Sequence variants of a minibinder against the Pathogenicity locus protein

The starting design is a helical minibinder of 93 residues that rests its third and fourth helices and its C-terminal tip against the target, a protein annotated as Pathogenicity locus. All structures here are modelled rather than measured, so read every effect on binding as a prediction.

Starting design: GEREREEFERLKRANLRRLQRLREEALRRGRRAPDGGEAEEVVRLMKEAAEAAAVALELKSLFFDFLLEALAELPGYKPAVDAVFAEVWNEWY

Target, possibly a single domain of the full protein: MMDKPTEKLLRAVPGIGPSMARDLWDLGVRDMQGLAGSDPRELHDRLAALRGARQDRCVLYVFRCAVYFAATPPGERDPERLKWWNWKD

Computed backbone of the complex, before any changes:
């Protein structure tokens, strides 16, 4: 069961609301270090397997943005790259 | 059943028509950046389309596919479309 401190931490990430925070928790993500070290395509593929269903391509874009967010110091983040829809192929 | 599937297909078609009308209207206005009133109206219309899409995952996917493609065609509306991406996605997910 997802704990509240972790949910609050994950929901600070652009594009991560209650549903996506649960998704990251179920994928084993617990903090910014773990998120920063994740592979967005691996997260997307594992989520599809975990849910038994194809995941929307926008979920992949949100994961790309999320890894960038977690891997980039707050003062160095480009505001345009915090818009997950800019991570479209 | 068949009745439920036919109702879904009607809803999907109505949603796609709403999105197509929005795209056609925006293209008719040309490529110039909208003023504040025009931007607010586009946001309102997109949010109405989102409310109609909210009932099913397939409709939500079609809605975001539309937004992704609209940015490519309507660069003057980028701030309005950005706002919709941010607000609607977080509401749904």
């Amino acid at each position: 069961m997802m704990d509240k401190p972790t949910e609050k931490l994950l929901r600070a990430v652009p594009g991560i609301g209650p549903s996506m925070a649960r998704d990251l928790w179920d994928l084993g993500v617990r903090d910014m270090q773990g998120l920063a070290g994740s592979d967005p395509r691996e997260l997307h593929d594992r989520l599809a397997a975990l849910r038994g269903a194809r995941q929307d391509r926008c979920v992949l874009y949100v994961f790309r943005c999320a890894v960038y967010f977690a891997a980039t110091p707050p003062g160095e983040r480009d505001p345009e790259r915090l818009k997950w829809w800019n991570w479209k192929d | 059943g068949e009745r439920e599937r036919e109702e879904f297909e009607r809803l999907k078609r109505a949603n796609l028509r709403r999105l197509q009308r929005l795209r056609e209207e925006a293209l008719r206005r040309g490529r110039r950046a909208p003023d504040g009133g025009e931007a607010e109206e586009v946001v309102r219309l997109m949010k109405e389309a989102a409310e109609a899409a909210a009932v099913a995952l397939e409709l939500k996917s079609l809605f975001f596919d539309f937004l992704l493609e609209a940015l490519a065609e309507l660069p003057g509306y980028k701030p309005a479309v950005d706002a919709v991406f941010a607000e609607v996605w977080n509401e749904w997910y």

On binder helix 3, S61 hydrogen bonds to target D56, while D65 and E69 form salt bridges with target R57. Binder F64 lies against target C58 and W84, and binder L68 against target K88. On helix 4, binder K78 pairs with target E80 and binder D82 with target K83, though each also sits near a like charge. Binder D82, F85 and A86 gather around target W85, and binder W89 reaches a mostly nonpolar patch beside target W84. The backbone of binder Y93 hydrogen bonds to the target backbone at G17, S19 and M20.

All edits are to the binder. Each mutant is made from, and compared with, the best design so far, which I call the reference.

1. S to Y at position 61 replaces the helix 3 serine that hydrogen bonds to target D56. The mutant ranks far lower than the starting design. Tyrosine leans against D56 without making that bond, so the likely problem is a bulky ring that offers little to the charged group beside it.

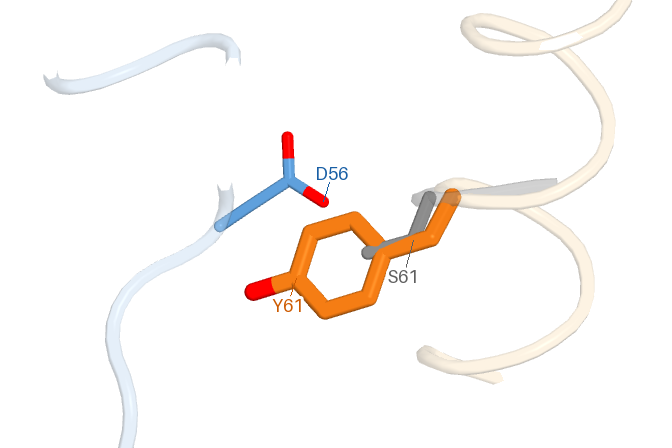
S to Y at position 61 near target D56, with the old side chain in gray, the new one in orange and target residues in blue. Only one of the repeated predictions is pictured each time, with dashes for its possible hydrogen bonds; a bond that most other predictions lack is treated as absent in the text.

2. This mutant combines D to W at position 65 with W to F at position 89. The aspartate pairs with target R57, and the original tryptophan hydrogen bonds to the backbone of target G15 while touching G15, C58, V59, V62 and W84. Together the edits are predicted to be very damaging. The binder shifts, with W65 against target K88 and F89 left touching target W84, to which it makes a backbone hydrogen bond. Losing the salt bridge and losing the tryptophan's fit could both contribute.

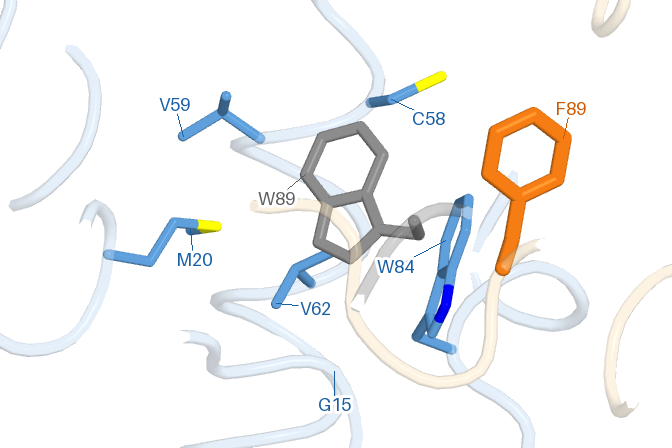
W to F at position 89, with target G15, M20, C58, V59, V62 and W84.

3. F to K at position 64 comes with W to Y at position 89. Both old rings touch target C58 and W84, and the tryptophan also reaches target G15, V59 and V62. The mutant comes out behind in the prediction. In a shifted pose, K64 stays on C58 and pairs with target D56, while Y89 makes only a backbone hydrogen bond to W84. Binder E91 gains a salt bridge to target R11, but binder D65 loses its own to target R57. The new charge pairs apparently do not repay the lost aromatic packing.

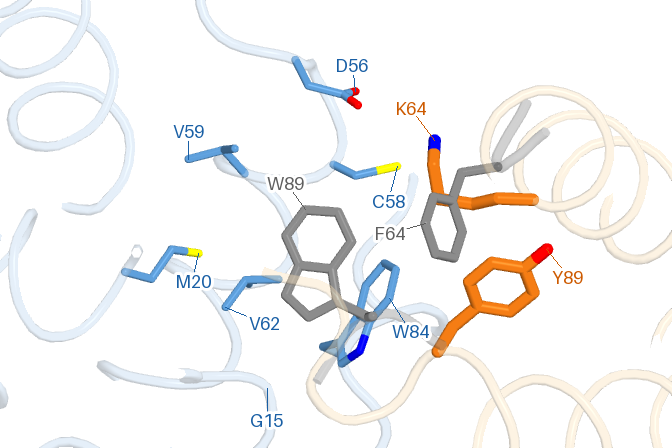
F to K at position 64 and W to Y at position 89, with target G15, D56, C58, V59, V62 and W84.

4. F to Y at position 85 adds a hydroxyl to the helix 4 ring that sits against target W84 and W85. The prediction puts it far behind the reference. Tyrosine touches the same tryptophans, so the contacts do not explain the drop. One possibility is that the hydroxyl has too little room.

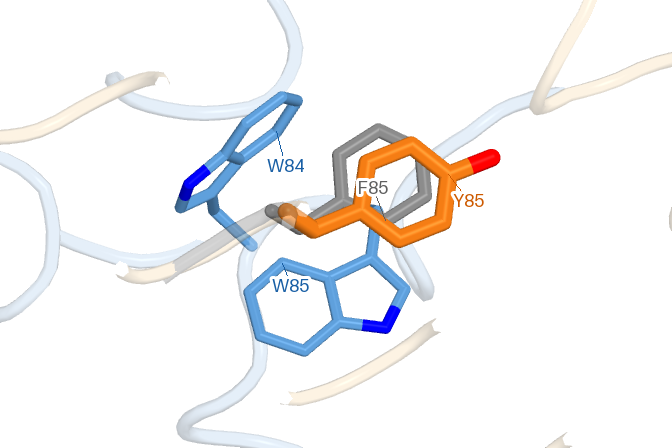
F to Y at position 85, beside target W84 and W85.

5. W to Y at position 89 now appears alone, changing the residue that spans target G15, C58, V59, V62 and W84. This mutant ranks much lower. Tyrosine retains only the W84 contact and loses the bond to the G15 backbone, although binder K78 picks up a hydrogen bond to target N86. A phenol probably can neither cover the same surface as an indole nor put its donor in the same place.

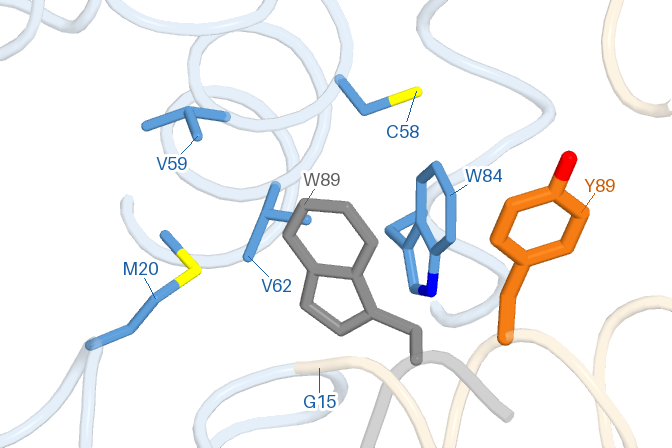
W to Y at position 89, among target G15, M20, C58, V59, V62 and W84.

6. D to M at position 82 changes a helix 4 aspartate that lies against target K83 and W85, forming a salt bridge with the first and a hydrogen bond with the second. The edit is predicted to be severely damaging. The binder can no longer be placed reliably, so there are no new contacts to read. Methionine is uncharged and a poor hydrogen bond acceptor, which suggests that the carboxylate helps anchor this helix.

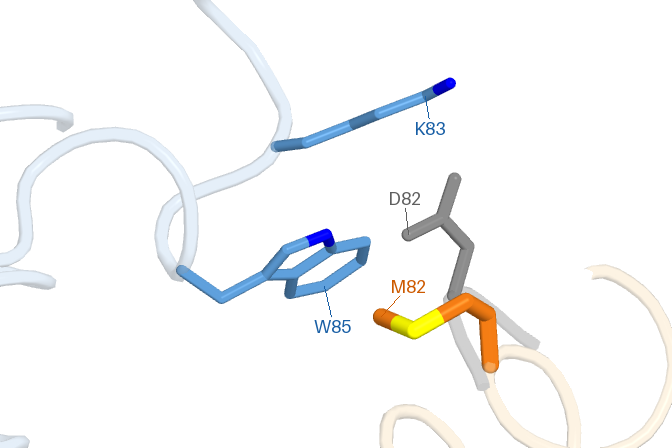
D to M at position 82, with target K83 and W85.

7. L to H at position 68 swaps a helix 3 leucine that rests on target K88. The mutant ranks higher and becomes the reference, so H68 is carried forward. Histidine keeps the K88 contact, reaches target Y61 and hydrogen bonds to the backbone of target W85. A ring that can both pack and bond seems to suit this spot, even though binder Y93 gives up its backbone bonds to target G17 and M20.

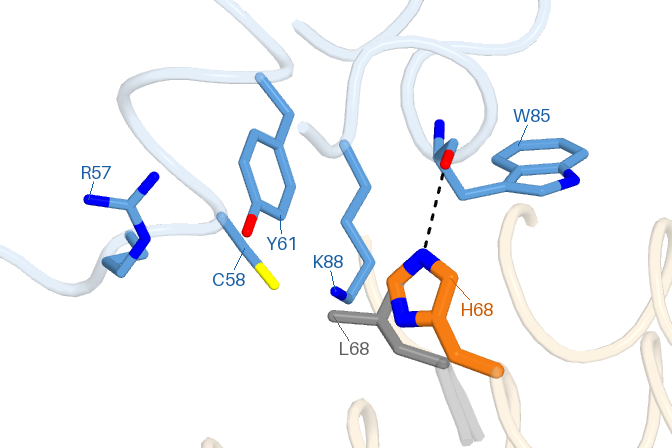
L to H at position 68, with target R57, C58, Y61, W85 and K88.

8. L to M at position 27 falls in helix 1, where the leucine has no consistent contact with the target. The ranking is essentially unchanged, and the reference keeps leucine. Methionine finds no lasting partner on the target either, as one might expect of a conservative swap away from the interface.

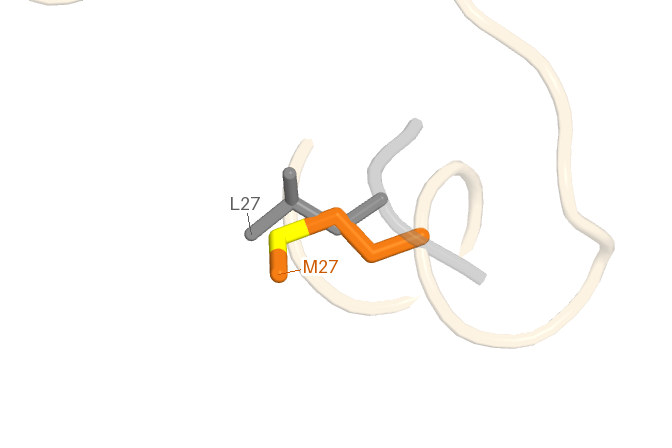
L to M at position 27, with no target residue near enough to draw.

9. W to V at position 89 replaces a tryptophan that, in the current reference, touches target M20 as well as G15, C58, V59, V62 and W84. It comes out far behind in the prediction. Valine reaches only W84, and the binder shifts, losing the bonds from its S61 to target D56 and its Y93 to target S19 while making some new contacts along helix 3. Being hydrophobic is evidently not enough when the side chain is this short.

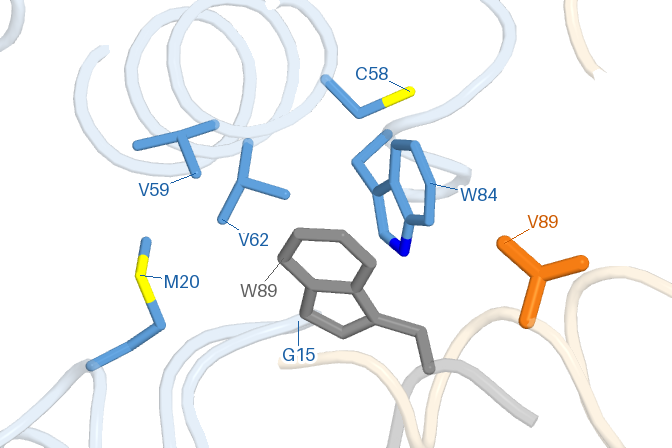
W to V at position 89, with target G15, M20, C58, V59, V62 and W84.

10. D to Y at position 82 is paired with F to I at position 85. The aspartate bonds to target K83 and W85, and the phenylalanine contacts target W84 and W85. This combination ranks far lower. Y82 merely touches target W85, and I85 only target W84. Binder K78 also loses its salt bridge to target E80, and binder F64 comes away from W84. Both polar pairing and packing appear to suffer, so the cost cannot be assigned to one edit.

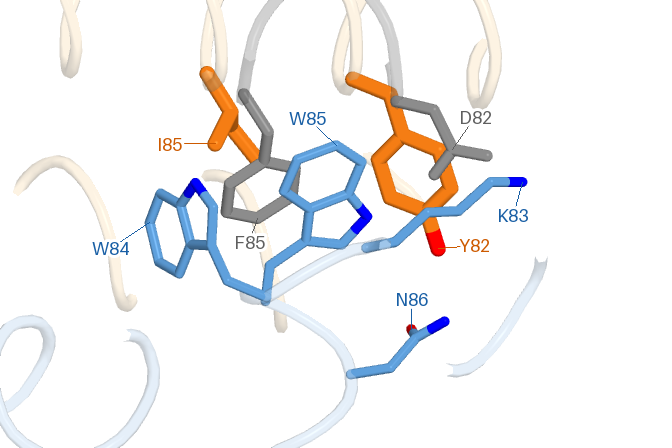
D to Y at position 82 and F to I at position 85, with target K83, W84, W85 and N86.

11. W to H at position 89 puts another nitrogen-containing ring where tryptophan bonds to target G15 and covers the nonpolar patch. The predicted effect is very damaging. Histidine preserves the G15 hydrogen bond and still touches target W84, but loses target M20, C58, V59 and V62. This suggests that the bond alone is insufficient without the broad face of the indole.

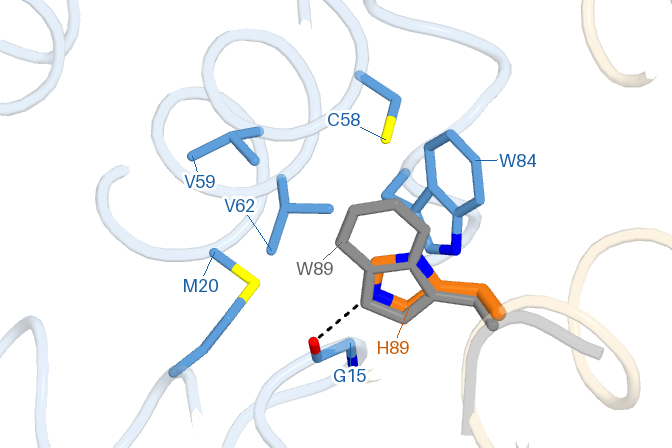
W to H at position 89, among target G15, M20, C58, V59, V62 and W84.

12. D to E at position 82 adds a methylene to the acid that engages target K83 and W85. The mutant ranks about level with the reference, which keeps aspartate. Glutamate makes the same salt bridge and hydrogen bond and remains near the like charge of target E80, while binder L57 gains contact with target R54 and D56. Extra length seems to be tolerated as long as the carboxylate stays.

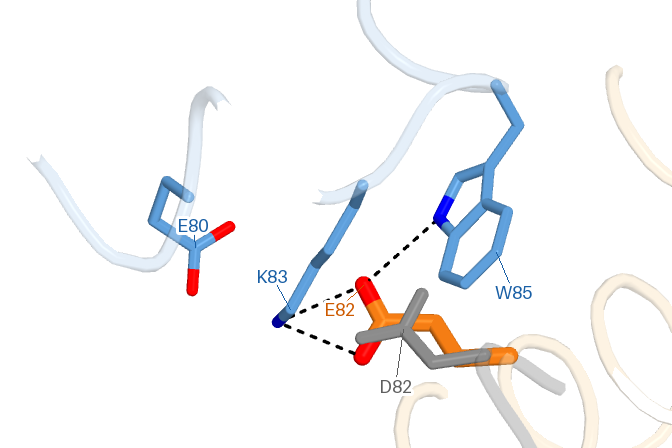
D to E at position 82, with target E80, K83 and W85.

13. D to M at position 82 returns, this time with H68 present, again replacing the partner of target K83 and W85. It falls far behind in the prediction. As before, no dependable bound arrangement emerges, so the histidine's added contacts apparently cannot make up for the missing acid.

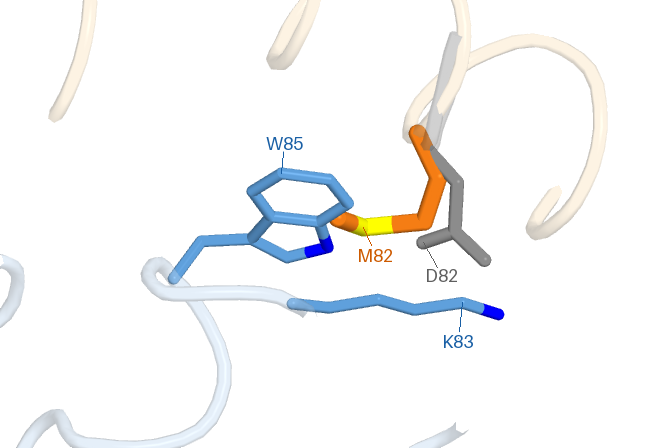
D to M at position 82, laid onto the earlier design's pose, with target K83 and W85.

14. D to F at position 82 offers an aromatic ring in place of the carboxylate that bonds to target K83 and W85. The mutant ranks much lower, and its position on the target is uncertain. A ring can in principle interact well with lysine or tryptophan, but here that does not seem to substitute for charge pairing and a hydrogen bond.

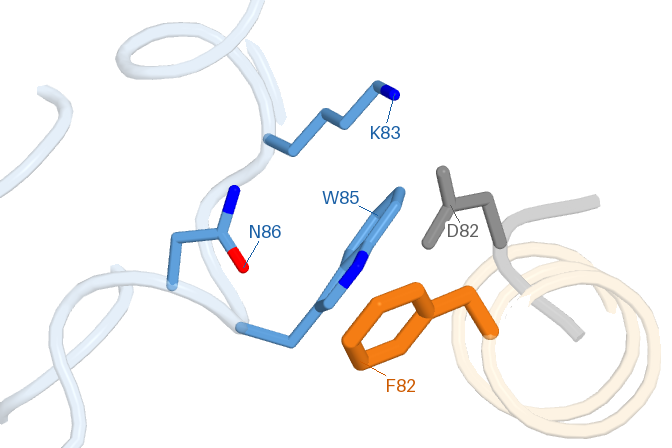
D to F at position 82, with target K83, W85 and N86.

15. D to Y at position 82 is combined with Y to E at position 93. The aspartate holds target K83 and W85, while the terminal tyrosine lies against target S19 and shares a backbone hydrogen bond with it. The pair is predicted to be highly damaging, and the modelled complex is too uncertain to interpret. Loss of the acid at 82 could be explanation enough, leaving the effect of E93 unknown.

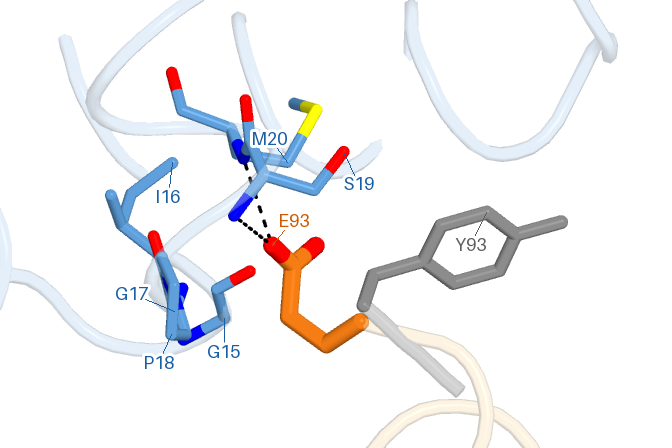
Y to E at position 93, with target G15, I16, G17, P18, S19 and M20.

16. F to W at position 85 enlarges the ring that meets target W84 and W85. The result ranks far below the reference. The new side chain still touches both target tryptophans, but binder H68 loses its hydrogen bond to the backbone of target W85. Extra bulk may disturb a close fit, which would agree with the tyrosine result at this position.

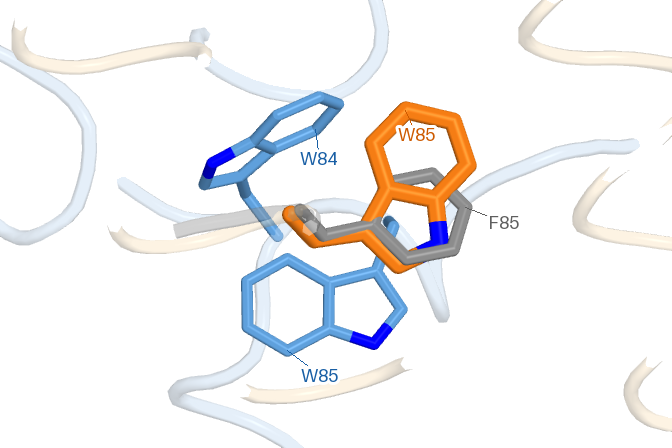
F to W at binder position 85, beside target W84 and W85.

17. W to M at position 89 puts a flexible nonpolar chain where the indole bonds to target G15 and touches target M20, C58, V59, V62 and W84. The prediction places this mutant far behind. Methionine keeps only V62 and W84. Elsewhere, binder S61 switches its hydrogen bonding from target D56 to R57, and binder Y93 loses its bond to target S19. Methionine probably lacks both the breadth and the donor that this site favors.

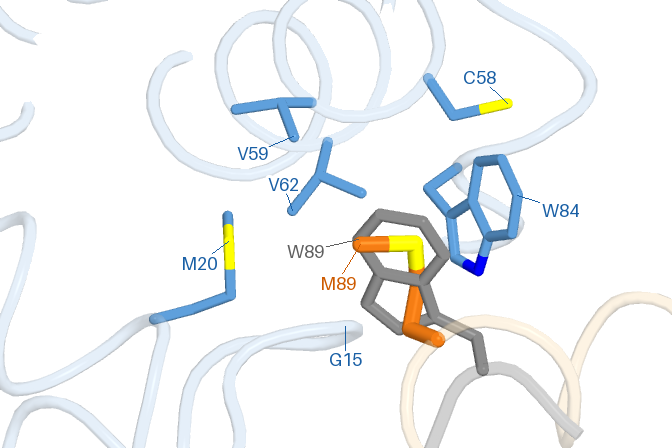
W to M at position 89, with target G15, M20, C58, V59, V62 and W84.

18. S to E at position 61 comes with H to D at position 68. The serine hydrogen bonds to target D56, and the histidine touches target Y61 and K88 and bonds to the backbone of target W85. The mutant comes out ahead in the prediction, and both edits are kept. E61 forms salt bridges with target R54 and R57 and a hydrogen bond to the R57 backbone, despite lying against the like-charged D56. D68 retains only the K88 contact. Binder L57 now touches R54 and D56, and binder W89 also reaches D56. The arginine pairing is a plausible source of the gain, but neither edit is tested alone.

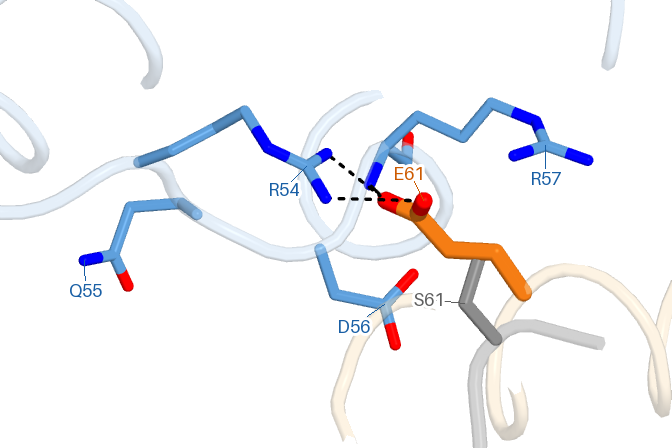
S to E at position 61, with target R54, Q55, D56 and R57.

The best design overall is mutant 18, which ranks far higher than the start and has a confidently predicted interface. Its net edits are S to E at position 61 and L to D at position 68.

Final design: GEREREEFERLKRANLRRLQRLREEALRRGRRAPDGGEAEEVVRLMKEAAEAAAVALELKELFFDFLDEALAELPGYKPAVDAVFAEVWNEWY

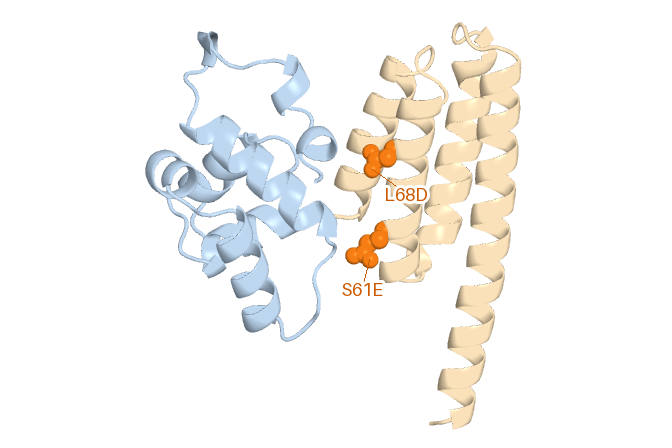
The whole final complex, with the target in pale blue, the binder in pale orange and the side chains that differ from the start as orange spheres.

So what does this target want from a binder? On helix 4, the predictions favor tryptophan at 89, which both bonds to the backbone of target G15 and covers the surface formed by target M20, C58, V59, V62 and W84. They favor phenylalanine at 85, against target W84 and W85, and a carboxylate at 82, either aspartate or glutamate, for target K83 and W85.

On helix 3, they favor acids facing the target's arginines, with E61 reaching R54 and R57 and D65 reaching R57. Binder F64 stays against target C58 and W84, though its only replacement comes alongside another edit. Position 68 appears to accept polar residues: histidine ranks above leucine, and aspartate is supported only together with E61.

The predictions argue against smaller side chains at 89, even aromatic ones, against uncharged hydrophobic residues at 82, against enlarging the ring at 85, and against tyrosine at 61.